Designing a minibinder against a Thalassospira GAF domain-containing protein

The target is a GAF domain-containing protein from Thalassospira, possibly just one domain of it. Its binding site spans helices, strands and a short loop.

Target sequence: MRATAKGMDTMLGQMRDVTDIIAATALRYYPDGGERIYSTHPDRFPDAGFKRFEDAPTMARVRDAKAPVLTNGLEALQAGFPDWQRIVDGGCDAIVNIPVRAPSGEVLGQLNLMARAGRFSTETLARLQTIADQNASCFLDQTSREIL

Starting binder, 73 residues: SKKRRKSFIKAMIDFIPAQASQVTGLPVEEVQKVMKEGKSPEEMYEVLKKKGKLSKEAEKELKELLKDLKKLE

The predicted pose of the binder on its target:
Amino acid sequence: MRATAKGMDTMLGQMRDVTDIIAATALRYYPDGGERIYSTHPDRFPDAGFKRFEDAPTMARVRDAKAPVLTNGLEALQAGFPDWQRIVDGGCDAIVNIPVRAPSGEVLGQLNLMARAGRFSTETLARLQTIADQNASCFLDQTSREIL
Amino acid sequence: SKKRRKSFIKAMIDFIPAQASQVTGLPVEEVQKVMKEGKSPEEMYEVLKKKGKLSKEAEKELKELLKDLKKLE
């Protein structure tokens, strides 16, 4: 089940008050990977499909570190991101992968925010993480929301 | 606010091991252990360099991350 697009749009709006974000995607985590559940630009950045953690080292790193992973600038993107061209074609040369954390500390999923390089200072990342934490319910499955 | 500043420092402390894991290719838990046990940025760097696979760019980035970590402590 996908999180509601309305909840994702609201959270992204809050994040856009902090910094200039061009595109965003989200994945909901399962034990073996992440399901794509949201994209601002689905024609370029899919909003469906599944990525296994064993095939996605950066996604596994976000889960394990419970902290953002930043790829900032064209050189970093080209050096460390296999699909860097797709991001550049979208007008971006930076991406940050931000864990969405439940109050328990469990990482429920992640946001991928794409922008021009320099938009993600460490102070900015701390503010974005706070917003993600405050909106973690967007990543709960349908059953968990209905029980509440 | 003072609460926002504490949250910022916490986020920085969490961010640095995640970023170091990315540039070294090492599992996050392994990087966190080295950083917890290390006495200096130079010691941490040498341990991580021997365990990981670093490009020239990654070496520079790792050194900066470890300097930043020690500034926060």

At the start, the binder's first helix supplies most of the interface. Its F8, A11, M12 and F15 cover a patch formed by target P68, T122, E123, L125 and A126, while its Q19, S21 and Q22 engage target R61, V69 and L70. From the second helix, binder V28 meets target R61, D64 and A65.

All structures and all gains or losses in binding are computed, with no measurement to confirm them. Each candidate is made from, and compared with, the best design so far, called the baseline.

1. What does Q19->M in the binder's first helix do? Predicted binding is greatly reduced. Glutamine hydrogen-bonds to the backbone of target L70, whereas the methionine candidate cannot be placed reliably on the target. Methionine has no side-chain amide, so losing that bond is a likely cause.

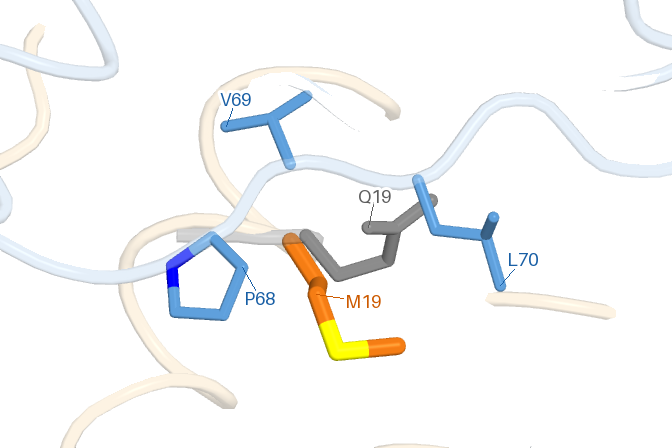
Q19->M overlaid on the earlier pose, with the old side chain gray, the new one orange, and target P68, V69 and L70 blue. In every panel, a dashed line is a polar contact in that particular model; the description keeps to bonds found in a majority of the models.

2. How does E57->L in the binder's fourth helix fare? The predicted effect is positive, and L57 joins the baseline. Glutamate has no stable contact, but leucine rests against target E75, and binder Q22 gains a hydrogen bond to target T58. Removing a negative charge near E75 while adding nonpolar contact plausibly helps.

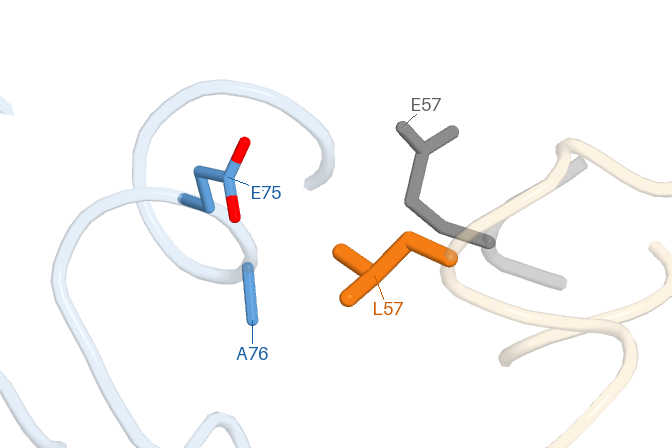
E57->L beside target E75 and A76.

3. What follows from combining F8->K and D14->E in the first helix? This candidate is a poorer predicted binder. F8 lies against target T122 and E123, while lysine keeps only E123. E14 forms a salt bridge with target R101, which D14 only grazes, but hydrogen bonds from binder S21 and Q22 to target R61 and T58 are lost. Neither replacement can be blamed alone.

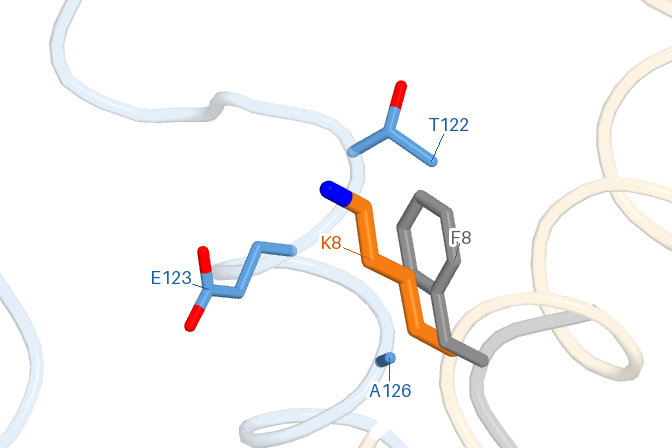
F8->K with target T122, E123 and A126.

4. How does F15->L, midway along the first helix, compare? It scores far below the baseline. Phenylalanine covers target P68, L70 and L125; leucine exchanges L70 for A126. The binder shifts, and its Q19 loses its hold on target L70, including the backbone hydrogen bond. The larger ring probably keeps the helix seated, and new contacts elsewhere do not compensate.

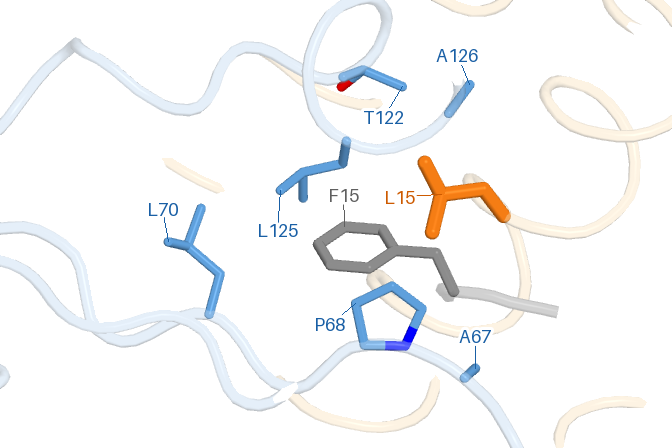
F15->L among target P68, L70, L125 and A126.

5. What is the effect of A18->G in the same helix? Predicted binding falls sharply. Alanine lightly touches target R61, A65, A67, P68 and V69, while glycine makes no lasting contact, and binder S21 loses its hydrogen bonds to target R61. The methyl group may fill a small space, and glycine may also loosen the helix.

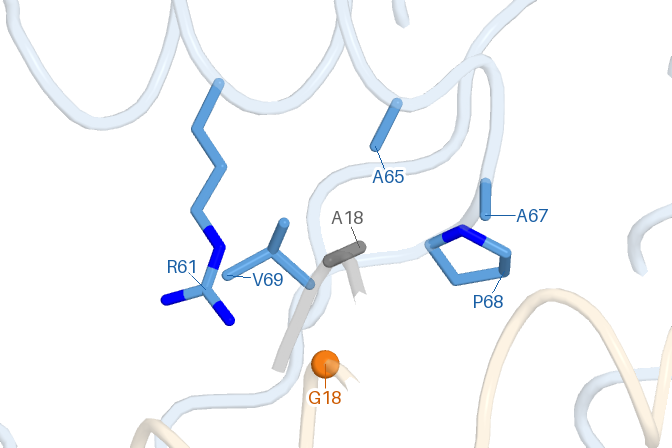
A18->G facing target R61, A65, A67, P68 and V69.

6. What about A18->Y at that position? The predicted effect is strongly negative. No dependable bound arrangement emerges, so there are no new contacts to read. Given how closely the target surrounds alanine, a tyrosine ring probably has no room.

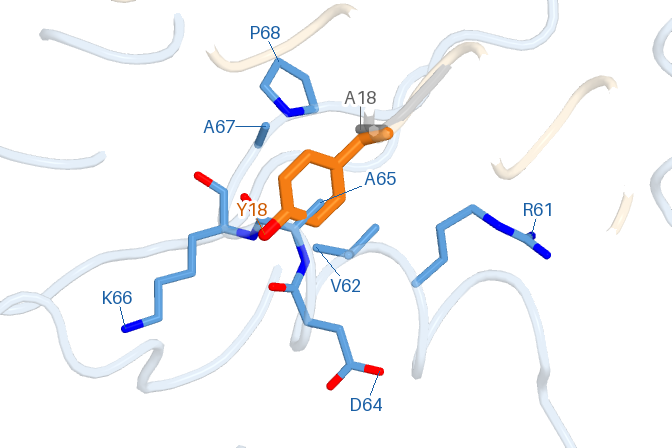
A18->Y overlaid on the earlier pose, near target R61, A65, A67 and P68.

7. Where does Q22->N, late in the first helix, place the design? It scores above the baseline and is carried forward. Glutamine hydrogen-bonds to target T58 and R61 and touches V69. Asparagine gives up T58 but keeps the others and also leans on R61, while binder L57 gains contact with target A76. The shorter amide may allow a closer fit.

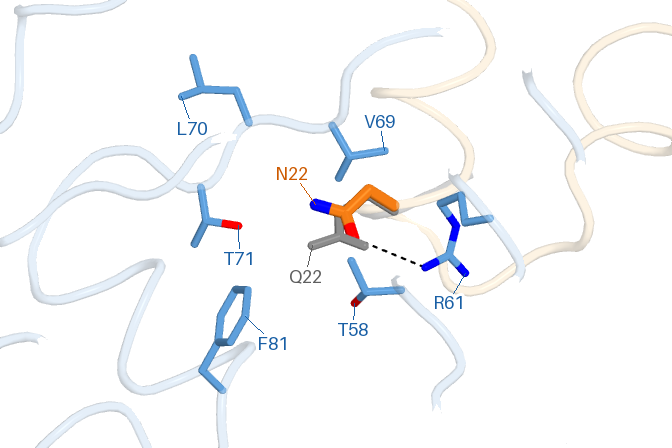
Q22->N with target T58, R61, V69 and L70.

8. How does the first helix respond to D14->F? The result is a much poorer predicted binder. Aspartate only brushes target A67 and R101, yet the phenylalanine candidate finds no reliable placement. Those light contacts explain little, though an acid may suit the nearby arginine better than a bulky ring does.

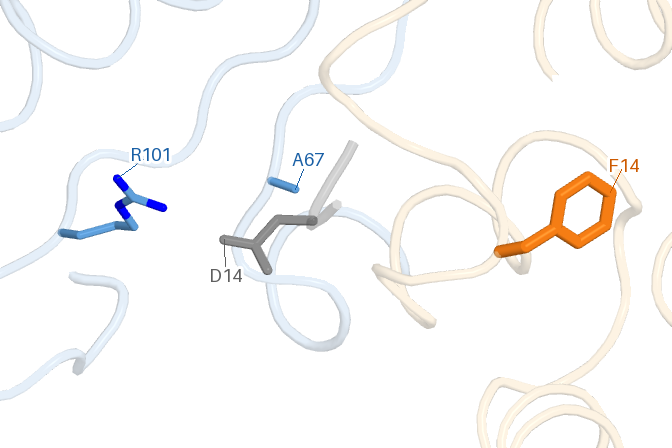
D14->F overlaid on the earlier pose, beside target A67 and R101.

9. What happens with A18->D plus L26->I, in the loop after the first helix? Predicted binding is greatly reduced. D18 gains a salt bridge and a backbone hydrogen bond with target R61, while I26 loses leucine's faint contact there. Binder S21 and V28 no longer rest on R61, and binder N22 leaves target V69. Aspartate may disturb its neighbours' fit, although the two replacements are not separated.

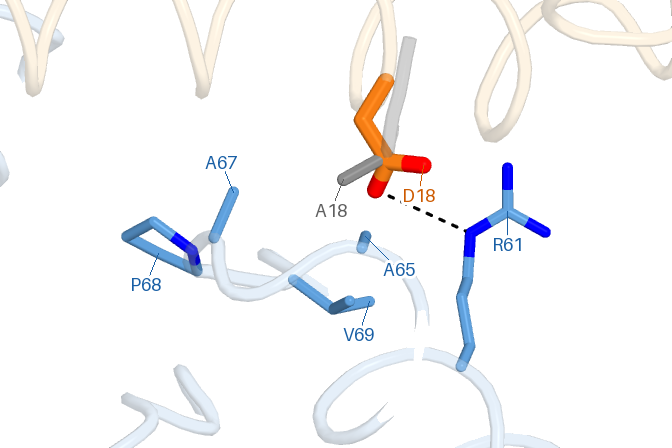
A18->D among target R61, A65, A67, P68 and V69.

10. How does the binder fare with N22->E? It scores far below the baseline. Asparagine hydrogen-bonds to target R61 and sits against V69, but with glutamate the binding position is uncertain. Since the similarly sized glutamine is tolerated, the likely problem is the charge or the missing hydrogen-bond donor.

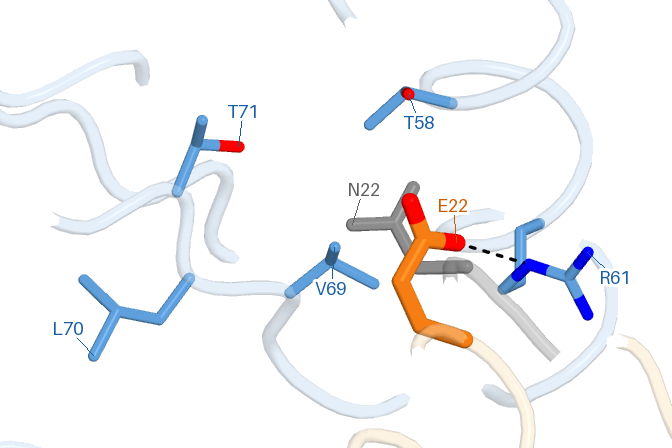
N22->E near target T58, R61, V69 and L70.

11. What comes of pairing F15->L with L57->M? The predicted effect is large and negative. L15 again trades target L70 for A126, the binder moves, and its Q19 loses the bond to L70. M57 merely skims target E75, where leucine meets both E75 and A76. F15->L alone is enough for a large loss, so methionine's share is unclear.

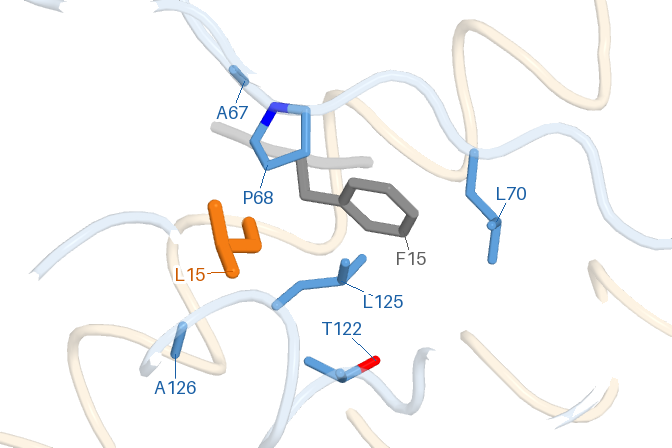
F15->L with target P68, L70, L125 and A126.

12. What do S7->T in the first helix and K39->L in a binder loop do together? Predicted binding is improved, and both enter the baseline. Threonine just reaches target T130, where serine has no steady contact, and position 39 has no stable target partner before or after. The contacts do not explain the gain or show which replacement supplies it.

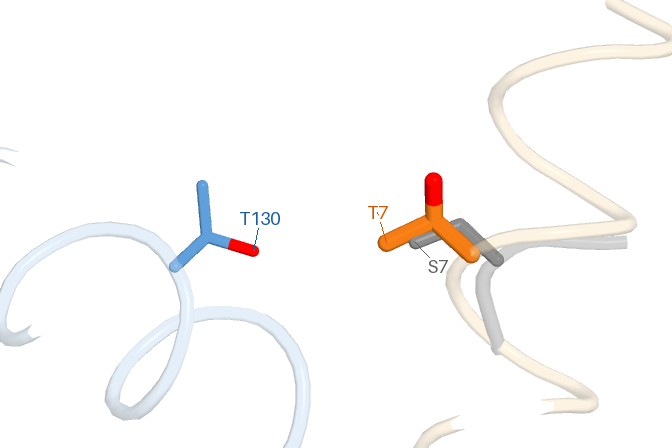
S7->T beside target T130.

13. How does M12->E in the first helix turn out? This candidate is a far poorer predicted binder. Both side chains touch target T122, but binder F15 loses its contact with T122, and binder D14 loses a salt bridge it makes with target R101 in this baseline. A carboxylate may be costly here, next to target E123.

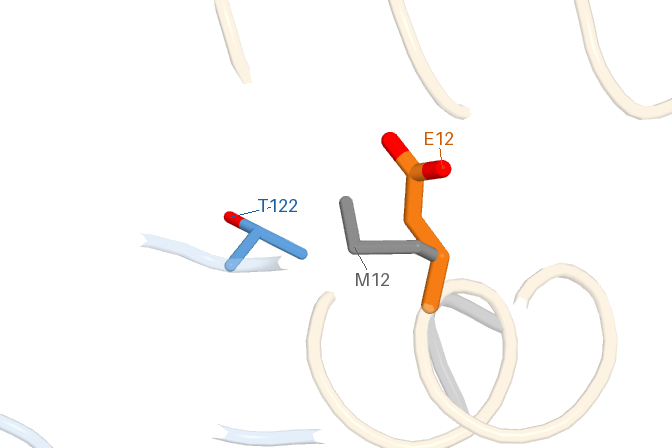
M12->E against target T122.

14. What is the outcome of T7->L with N22->D? Predicted binding drops steeply. Position 7 still grazes target T130. In this baseline N22 hydrogen-bonds to the backbone of target L70; aspartate instead forms a salt bridge with target R61, and binder F15 loses target T122. The result with N22->E points toward the acid, though this pair does not isolate it.

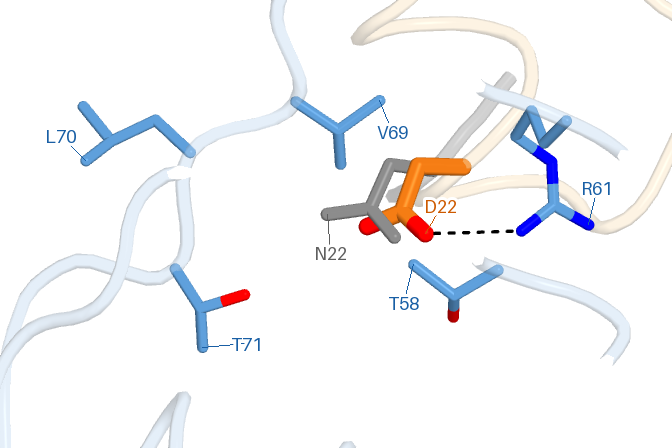
N22->D with target T58, R61, V69 and L70.

15. Where does Q19->H leave the binder? It scores well below the baseline, a large loss. Histidine still lies against target L70 but lacks glutamine's hydrogen bond to its backbone. Together with Q19->M, this suggests that filling the space is insufficient without the amide's reach and geometry.

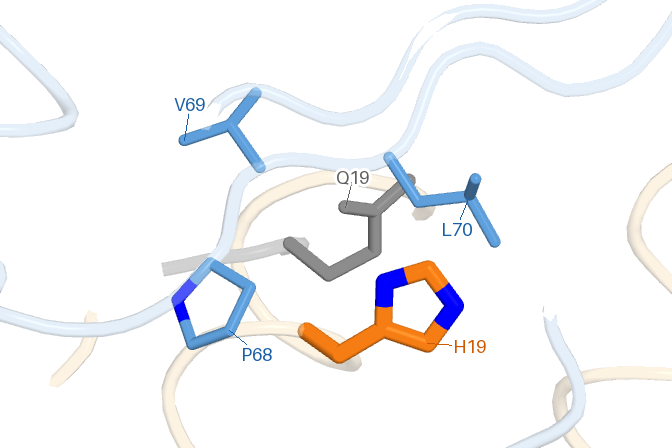
Q19->H beside target P68, V69 and L70.

16. How do V28->F in the second helix and P41->A in the third perform? They give a better predicted binder, and both are kept. Phenylalanine retains valine's contacts with target D64 and A65 but not R61, which now hydrogen-bonds to the backbone of binder G25 and L26. Binder D14 loses its salt bridge to target R101. Position 41 makes no steady contact, but alanine could stabilize its helix, so either replacement may contribute.

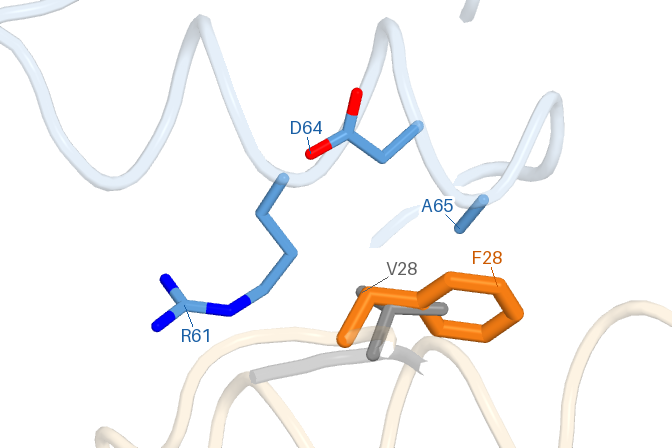
V28->F with target R61, D64 and A65.

17. What results from M12->Y together with F28->L? The predicted effect is strongly negative. Tyrosine extends beyond methionine's contact with target T122 to E123 and A126, hydrogen-bonding to the E123 backbone, while L28 loses target D64. Binder F8 and A18 lose target T122 and A67, respectively, and binder S21 loses its backbone bond with target R61. Local gains may come at the expense of the wider fit, with either replacement responsible.

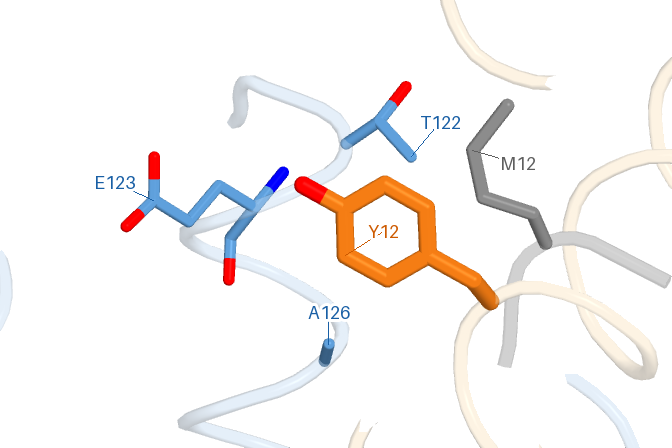
M12->Y beside target T122, E123 and A126.

18. What does L57->E in the fourth helix do? Predicted binding is reduced. Leucine rests on target E75 and A76, whereas glutamate brings a like charge close to E75, and binder A18 loses target A67. Repulsion and lost nonpolar contact are likely causes, in agreement with the opposite replacement in candidate 2.

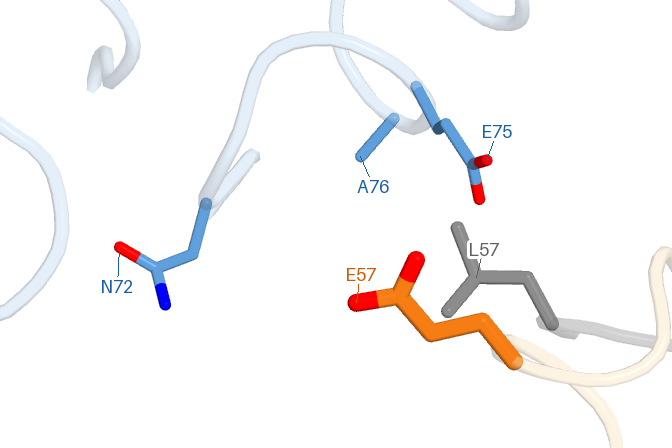
L57->E near target N72, E75 and A76.

The best design is candidate 16, which carries S7->T, Q22->N, V28->F, K39->L, P41->A and E57->L. It is a far better predicted binder than the starting design, and its interface is modelled with confidence.

Final binder: SKKRRKTFIKAMIDFIPAQASNVTGLPFEEVQKVMKEGLSAEEMYEVLKKKGKLSKLAEKELKELLKDLKKLE

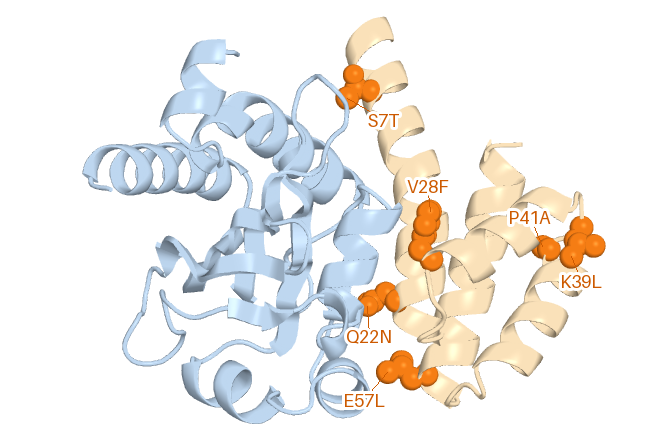
The final complex, with the target pale blue, the binder pale orange and side chains that differ from the start as orange spheres.

The predictions favor a first helix that combines nonpolar contact with well-placed amides. Binder F15 supplies an aromatic ring over target P68, L70, T122 and L125, and binder F8, A11 and M12 extend that cover across target T122, E123 and A126. Binder position 18 does best with alanine. Glutamine at 19 and asparagine at 22 both hydrogen-bond to the backbone of target L70.

Around this core, binder S21 and the backbone of G25 and L26 hold target R61, and leucine at binder position 57 suits target E75 and A76. Binder F28 fits against target D64 and A65, although it, like binder T7, L39 and A41, is favored only as part of a pair.

The predictions argue against leucine at binder position 15, glycine or tyrosine at 18, phenylalanine at 14, giving up the amide at 19, and acids at 12, 22 or 57. They also give little reason to chase salt bridges with target R61 or R101 when the surrounding contacts are lost in exchange.